The binder covered a largely helical surface of its target, a Cro/CI family transcriptional regulator from Bacilli, where tyrosines and aliphatic side chains lay among charged residues and adjoining loops. All structures and effects on binding described here were computed rather than measured.

Target sequence: MEEKINHGDLFTERMYYYMRQKNLTLHRVSVLAGVTNSTLSNIVYRKSAPKLDTIYKVCNGLNVSVKDFFDFPPYNK

Starting nanobody (VHH) sequence: QLQLVESGGGLVQAGGSMRLSCAASRNIKFMVVGWHRQAPGKQRELVAKIEFRTTTYADSVKGRFTISRDNTKNTVYLQMNSLKVEDTAVYYCAAEDIAEGKSYWGQGTQVTVSS

Structure prediction before any mutation:
């Protein structure tokens, strides 16, 4: 079976999981990560996949390792 | 703002089935969504919620109720089977917008289960 993975949606879901855990808004994440609001909103609302640089900055802003951030299927296989 | 409108409530005999719907005015794809209920004289209680990849049910409804969502229609459902008189309540749809840090509630729909 062939299934198309939307990596932007998976990133958004995981980012929201940590945001809820830490009581953070999307704007607050953009401040903490040092990225623009539009960078994150394009990922969340316009199905844009994040660049590696953005992933790293967001993980740092959330105080979560990149390894732990992606510790869920399909990335943890 | 997000508007939530419940429908599908009404009168049903014990043992029967009913499906509630909650229509959202905008995209709810990444929101935490759920159903709560409030019986006369009681506090509002969680019935079911979808929290990312986790679905949670109150013990009193496990095995009888199923929450689901259709993100293409911005709609949340509650399928209620094997209904009991004690399920009688006003059922409220709720959604939590993580990006904004805000929660939204519908106005509720009455479910009445007669014996």
């Amino acid at each position: 079976m062939e299934e198309k993975i939307n990596h932007g949606d998976l990133f958004t879901e995981r980012m929201y999981y940590y945001m809820r855990q830490k009581n953070l808004t999307l704007h607050r994440v953009s401040v903490l990560a040092g990225v623009t609001n539009s960078t994150l909103s394009n990922i969340v609302y316009r199905k844009s996949a994040p660049k590696l640089d953005t992933i790293y900055k967001v993980c740092n802003g959330l105080n979560v390792s990149v390894k732990d951030f992606f510790d869920f299927p399909p990335y943890n296989k | 703002q997000l508007q939530l409108v419940e429908s599908g409530g009404g009168l049903v005999q014990a043992g029967g089935s009913m499906r509630l719907s909650c229509a959202a005015s905008r995209n709810i794809k990444f929101m935490v969504v759920g159903w709560h209920r409030q019986a006369p004289g009681k506090q509002r209680e969680l019935v079911a919620k979808i929290e990312f990849r986790t679905t949670t049910y109150a013990d009193s409804v496990k095995g009888r109720f199923t929450i689901s969502r259709d993100n293409t229609k911005n709609t949340v459902y509650l399928q209620m089977n094997s209904l009991k008189v004690e399920d009688t309540a006003v059922y409220y749809c709720a959604a939590e917008d993580i990006a904004e840090g805000k929660s939204y509630w519908g106005q509720g729909t009455q479910v009445t289960v007669s014996s």

Residues are numbered sequentially along each chain, not by an antibody convention. In the starting complex, all three complementarity-determining regions (CDRs) of the binder met the helical stretch of the target running from Asp9 to Arg20, and CDR3 also reached target Leu26. Each mutant carried a single binder substitution and was compared with the template, the best design up to that point.

Bearing the p.Val32Tyr substitution in CDR1, the binder was predicted to bind more strongly. Valine had rested against target Arg20, whereas tyrosine reached target Tyr16 as well. Nearby, binder Phe30 moved from target Asp9 and Thr12 to Tyr45, and binder Lys29 lost its salt bridge with target Asp9. The broader packing of the ring probably outweighed these losses. This mutant became the template.

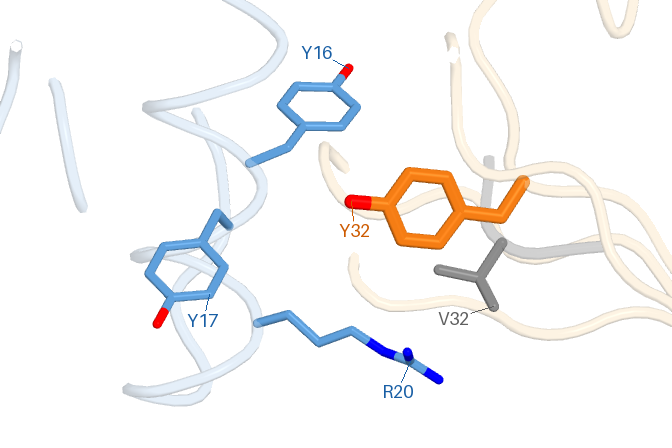
The p.Val32Tyr site, with the old side chain in gray, the new one in orange, and target Tyr16, Tyr17 and Arg20 in blue. Dashes in these pictures mark polar contacts in a single prediction; a bond that most other predictions lack is treated as absent in the text.

When p.Arg53Leu was applied to CDR2, predicted binding went down sharply. Arginine had formed a salt bridge with target Glu13, but the shorter, uncharged leucine found no lasting partner. Binder Ile98 also lost contact with target Arg20. An apolar side chain appeared poorly matched to this acidic spot, and the substitution was discarded.

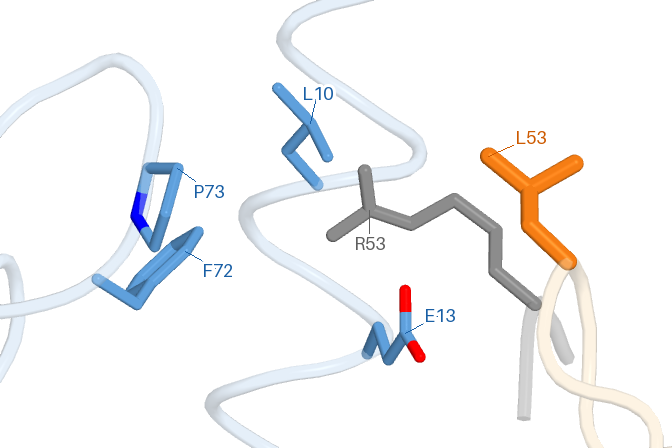
The p.Arg53Leu site with target Leu10, Glu13, Phe72 and Pro73.

With p.Ile98Val in place in CDR3, modelled binding stayed about level. Valine lay against target Tyr16, Met19 and Arg20 just as isoleucine had, suggesting that the extra carbon was dispensable. Added packing of binder Arg53 against target Glu13, and of binder Glu96 against target Arg20, brought no clear benefit. The template retained isoleucine.

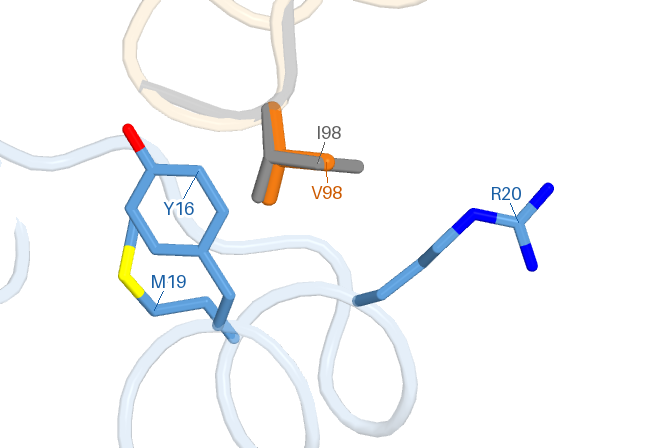
The p.Ile98Val site with target Tyr16, Met19 and Arg20.

The p.Phe52His mutant's predicted grip on the target was looser than the template's. Either ring at this CDR2 position contacted target Glu13 and Tyr16, so the contacts alone did not explain the decline. The smaller, more polar histidine may have been less favorable to bury against the helix. Phenylalanine was kept.

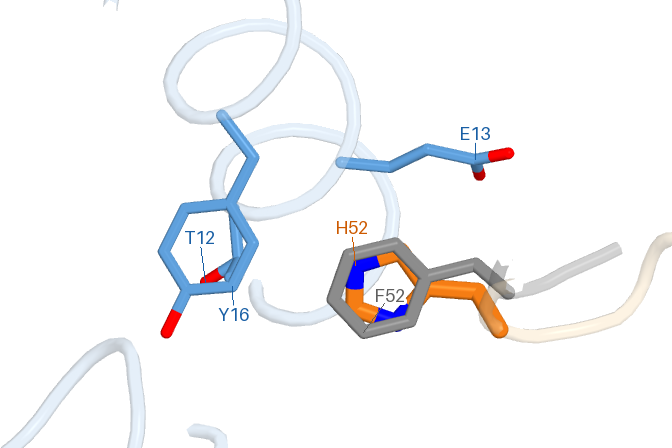
The p.Phe52His site with target Thr12, Glu13 and Tyr16.

Carrying p.Glu51Tyr in CDR2, the binder was expected to bind far less strongly. The glutamate's salt bridge with target Arg20 gave way to tyrosine packing against target Glu13 and Tyr16. Binder Phe52 exchanged target Tyr16 for Asp9, and binder Thr54 gained a hydrogen bond to target Glu13. These new contacts apparently could not replace the charge pair, and the template was unchanged.

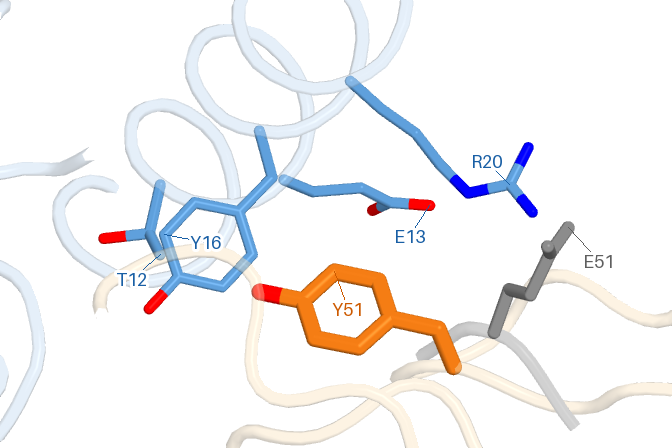
The p.Glu51Tyr site with target Thr12, Glu13, Tyr16 and Arg20.

When p.Tyr32Pro was introduced, computed binding dropped steeply. Tyrosine had lain against target Tyr16 and Arg20, while proline only grazed the arginine. Binder Lys29 and Phe30 returned to their starting contacts around target Asp9. Proline lacked the reach of the aromatic ring and may also have strained the local backbone. Tyrosine stayed.

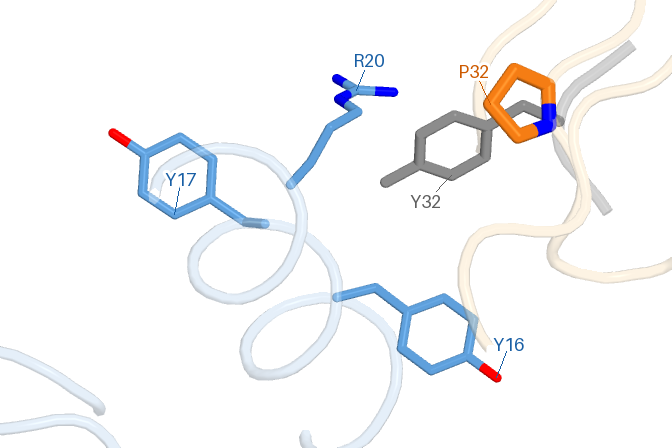
The p.Tyr32Pro site with target Tyr16, Tyr17 and Arg20.

With p.Ile98Met in place, predicted binding fell markedly. Isoleucine had nestled against target Tyr16, Met19 and Arg20, but the mutant could not be placed reliably on the target and was set aside. Since valine had been tolerated, a compact, β-branched shape seemed to matter beyond hydrophobicity alone.

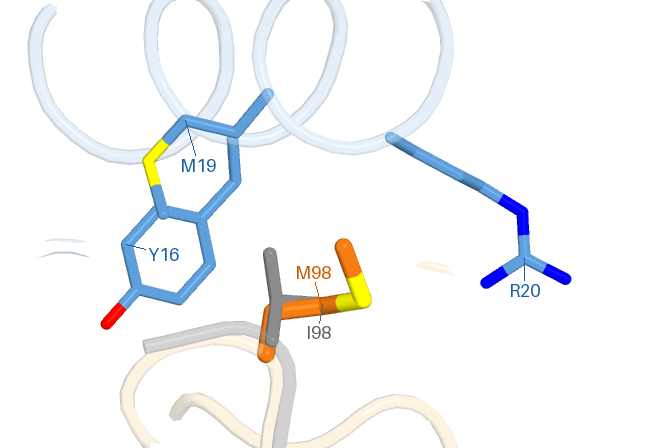
The p.Ile98Met site with target Tyr16, Met19 and Arg20.

The p.Ala99Met mutant's modelled grip was much looser than before. In the template, this CDR3 alanine touched target Leu26, and the two residues shared a main-chain hydrogen bond. Such a close approach may have left little room for methionine, although the mutant's binding mode was too uncertain to confirm this. Alanine was retained.

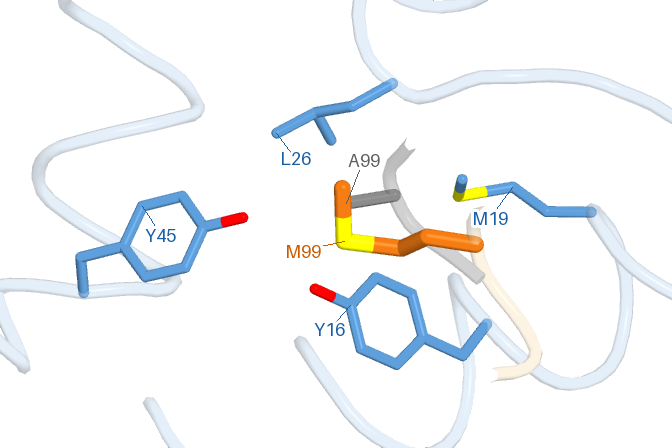
The p.Ala99Met site with target Tyr16, Met19, Leu26 and Tyr45.

Bearing p.Ala99Glu, the binder was predicted to bind far more weakly. No dependable arrangement of the complex emerged. Glutamate would have brought both bulk and a charge that is costly to bury to the spot where alanine met the apolar target Leu26. It was not carried forward.

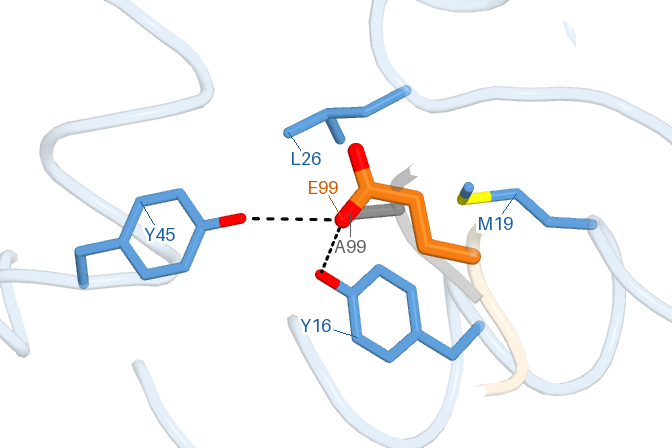
The p.Ala99Glu site with target Tyr16, Met19, Leu26 and Tyr45.

When p.Arg53His was applied, expected binding went down. The salt bridge with target Glu13 was replaced by a hydrogen bond to target Asp9. Binder Phe52 gained contact with target Thr12, while binder Ile98 lost target Arg20. Having a polar partner may explain why histidine cost less than leucine, but arginine remained in the template.

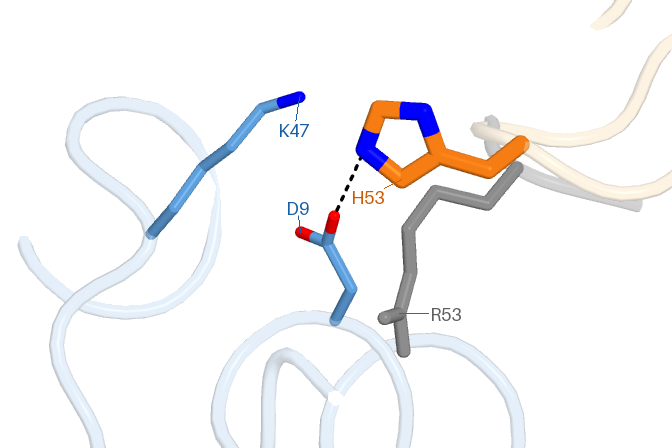
The p.Arg53His site with target Asp9 and Lys47, the old binder superimposed on the new pose.

With p.Ile98Trp in place, computed binding fell steeply. The mutant's position on the target was uncertain, so its contacts could not be assigned. The bulky indole probably exceeded the space that isoleucine occupied beside target Tyr16, Met19 and Arg20, and it was not adopted.

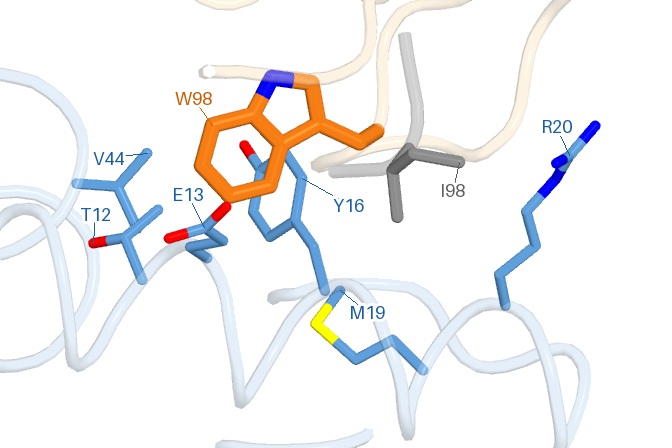
The p.Ile98Trp mutant superimposed on the template's pose, with target Thr12, Glu13, Tyr16, Met19, Arg20 and Val44.

The p.Ile98Phe mutant's predicted hold was far looser than the template's. It too gave no trustworthy complex. Together with the methionine and tryptophan results, this suggested that the patch around target Met19 accepted short, branched side chains but not longer or aromatic ones. Isoleucine was again kept.

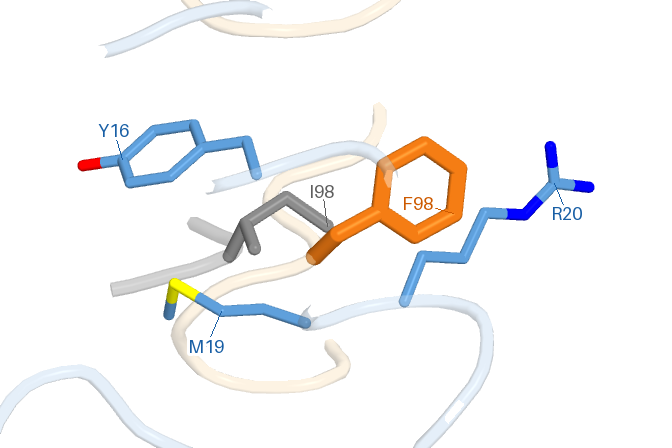
The p.Ile98Phe site with target Tyr16, Met19 and Arg20.

Carrying p.Glu51Trp, the binder was modelled as binding much less strongly. The substitution removed the carboxylate that had paired with target Arg20, and no reliable binding mode was found. As with tyrosine, lost charge, added bulk or both could have been responsible. Glutamate stayed.

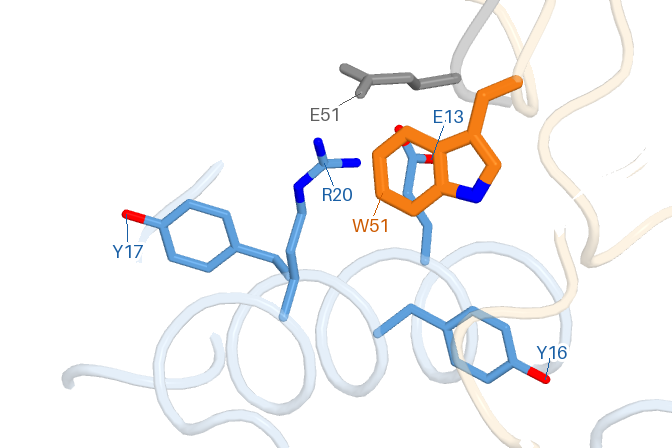
The p.Glu51Trp site with target Glu13, Tyr16, Tyr17 and Arg20.

When p.Glu100Ser was made in CDR3, predicted binding went down. Glutamate had only brushed target Thr25, and serine made similarly faint contact with target Arg20. The binder shifted, however: its Lys29 and Phe30 engaged target Asp9, its Phe30 left target Tyr45, and its Tyr32 lost target Tyr16 and Arg20. The lost aromatic packing may account for the decline, though the local contacts did not explain the shift. The mutant was discarded.

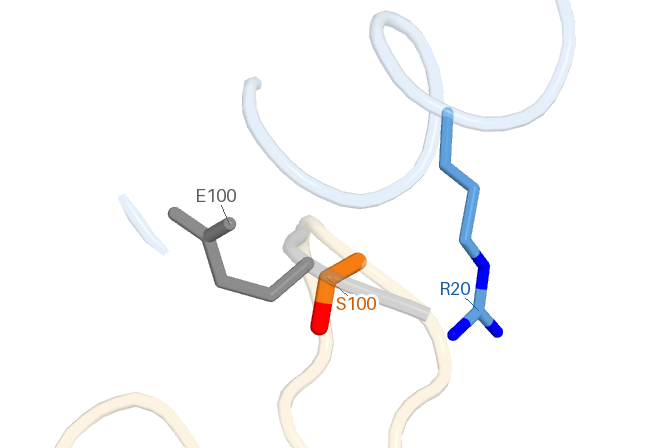
The p.Glu100Ser site with target Arg20, the old binder superimposed on the new pose.

With p.Lys29Arg in place in CDR1, computed binding rose. In the template, lysine had merely sat near the like-charged target Lys47. Arginine remained near that residue but packed against it, formed a salt bridge with target Asp9 and hydrogen-bonded to the backbone of target Val44. The backbone of binder Phe30 also gained a hydrogen bond to target Tyr16, and binder Arg53 settled against target Leu10 and Glu13. The broad guanidinium group probably bridged partners that lysine could not engage together. This mutant became the template.

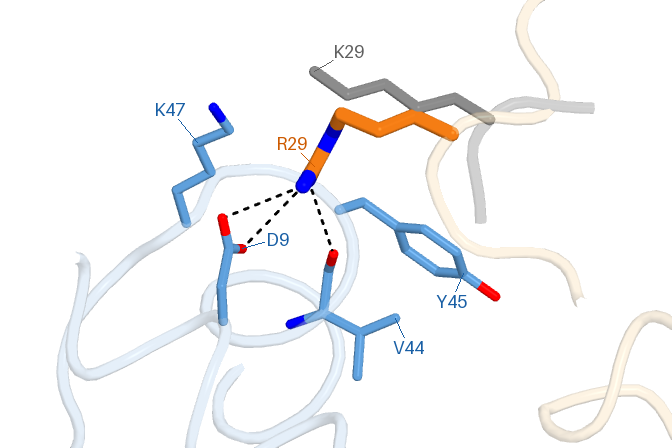
The p.Lys29Arg site with target Asp9, Val44, Tyr45 and Lys47.

The p.Phe30Val mutant's predicted grip was tighter than before. Phenylalanine had leaned on target Tyr45, with its backbone hydrogen-bonded to target Tyr16. Valine gave up that bond but contacted both target Val44 and Tyr45, suggesting that the smaller side chain fitted this hydrophobic patch more closely. Elsewhere, binder Glu96 gained packing against target Arg20, and binder Ala99 lost contact with target Tyr16. The substitution was carried into the template.

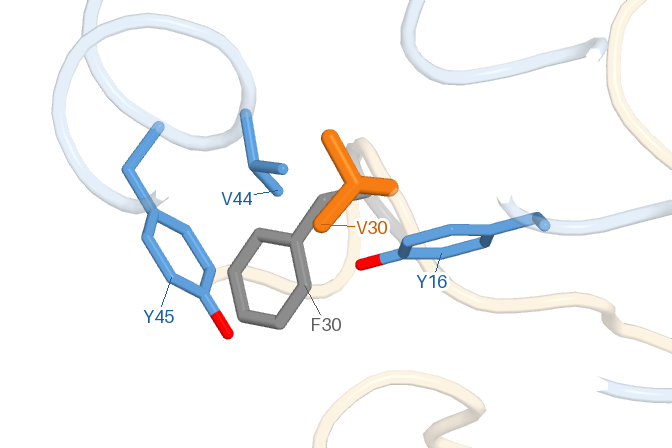
The p.Phe30Val site with target Tyr16, Val44 and Tyr45.

Bearing p.Phe52Asn, the binder was expected to bind far less strongly. The phenyl ring had covered target Thr12, Glu13 and Tyr16, whereas the mutant could not be positioned with confidence. Taken with the milder loss for histidine on an earlier template, this pointed to a preference for a large apolar ring. Phenylalanine was retained.

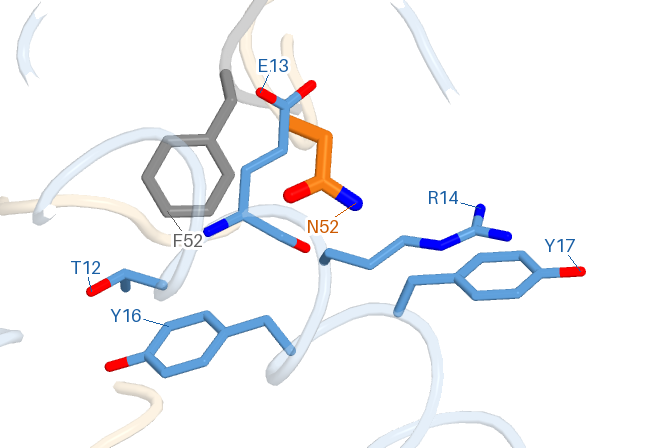
The p.Phe52Asn mutant superimposed on the template's pose, with target Thr12, Glu13, Arg14, Tyr16 and Tyr17.

When p.Ala99Asn was applied, modelled binding went down sharply. Asparagine still touched target Leu26 and hydrogen-bonded to its backbone, and it added a hydrogen bond to target Tyr45, but alanine's pairing of main chain with main chain was gone. Binder Tyr32 also lost target Tyr16, and binder Arg53 lost its hydrogen bond to the backbone of target Pro73. Extra bulk here seemed to unsettle the wider interface, and the mutant was not kept.

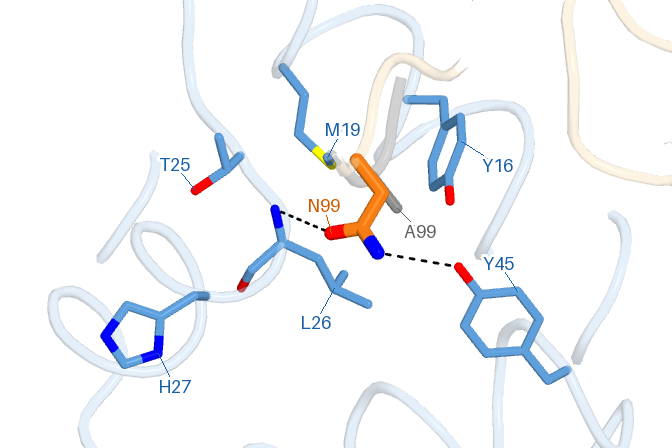
The p.Ala99Asn site with target Tyr16, Met19, Thr25, Leu26, His27 and Tyr45.

The best design overall combined p.Lys29Arg, p.Phe30Val and p.Val32Tyr, all in CDR1. It was predicted to bind far more strongly than the starting nanobody, and its interface was modelled with confidence.

Final sequence: QLQLVESGGGLVQAGGSMRLSCAASRNIRVMYVGWHRQAPGKQRELVAKIEFRTTTYADSVKGRFTISRDNTKNTVYLQMNSLKVEDTAVYYCAAEDIAEGKSYWGQGTQVTVSS

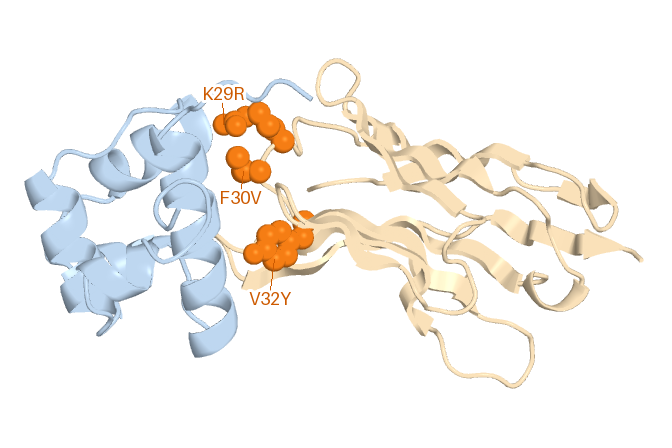
The whole final complex, with the target in pale blue, the binder in pale orange and the side chains that differ from the start as orange spheres.

Taken together, the predictions favored a binder that surrounded target Tyr16 with well-fitted side chains and paired with the charges on either side. For packing, they favored tyrosine at binder position 32 against target Tyr16 and Arg20, phenylalanine at 52 along the helix, isoleucine or valine at 98 beside target Met19, and valine at 30 against target Val44 and Tyr45. For charge pairing, they favored arginine at binder positions 29 and 53, facing target Asp9 and Glu13, and glutamate at 51, facing target Arg20. Binder Glu96 also paired with that arginine but was never varied. A small alanine at binder position 99 best suited the backbone contact with target Leu26, and glutamate was preferred to serine at 100 despite little direct contact. The changes to avoid, by the same predictions, were trading the salt bridges at binder positions 51 and 53 for other contacts, placing proline at 32 or polar residues at 52, and putting longer or bulkier side chains at 98 or 99.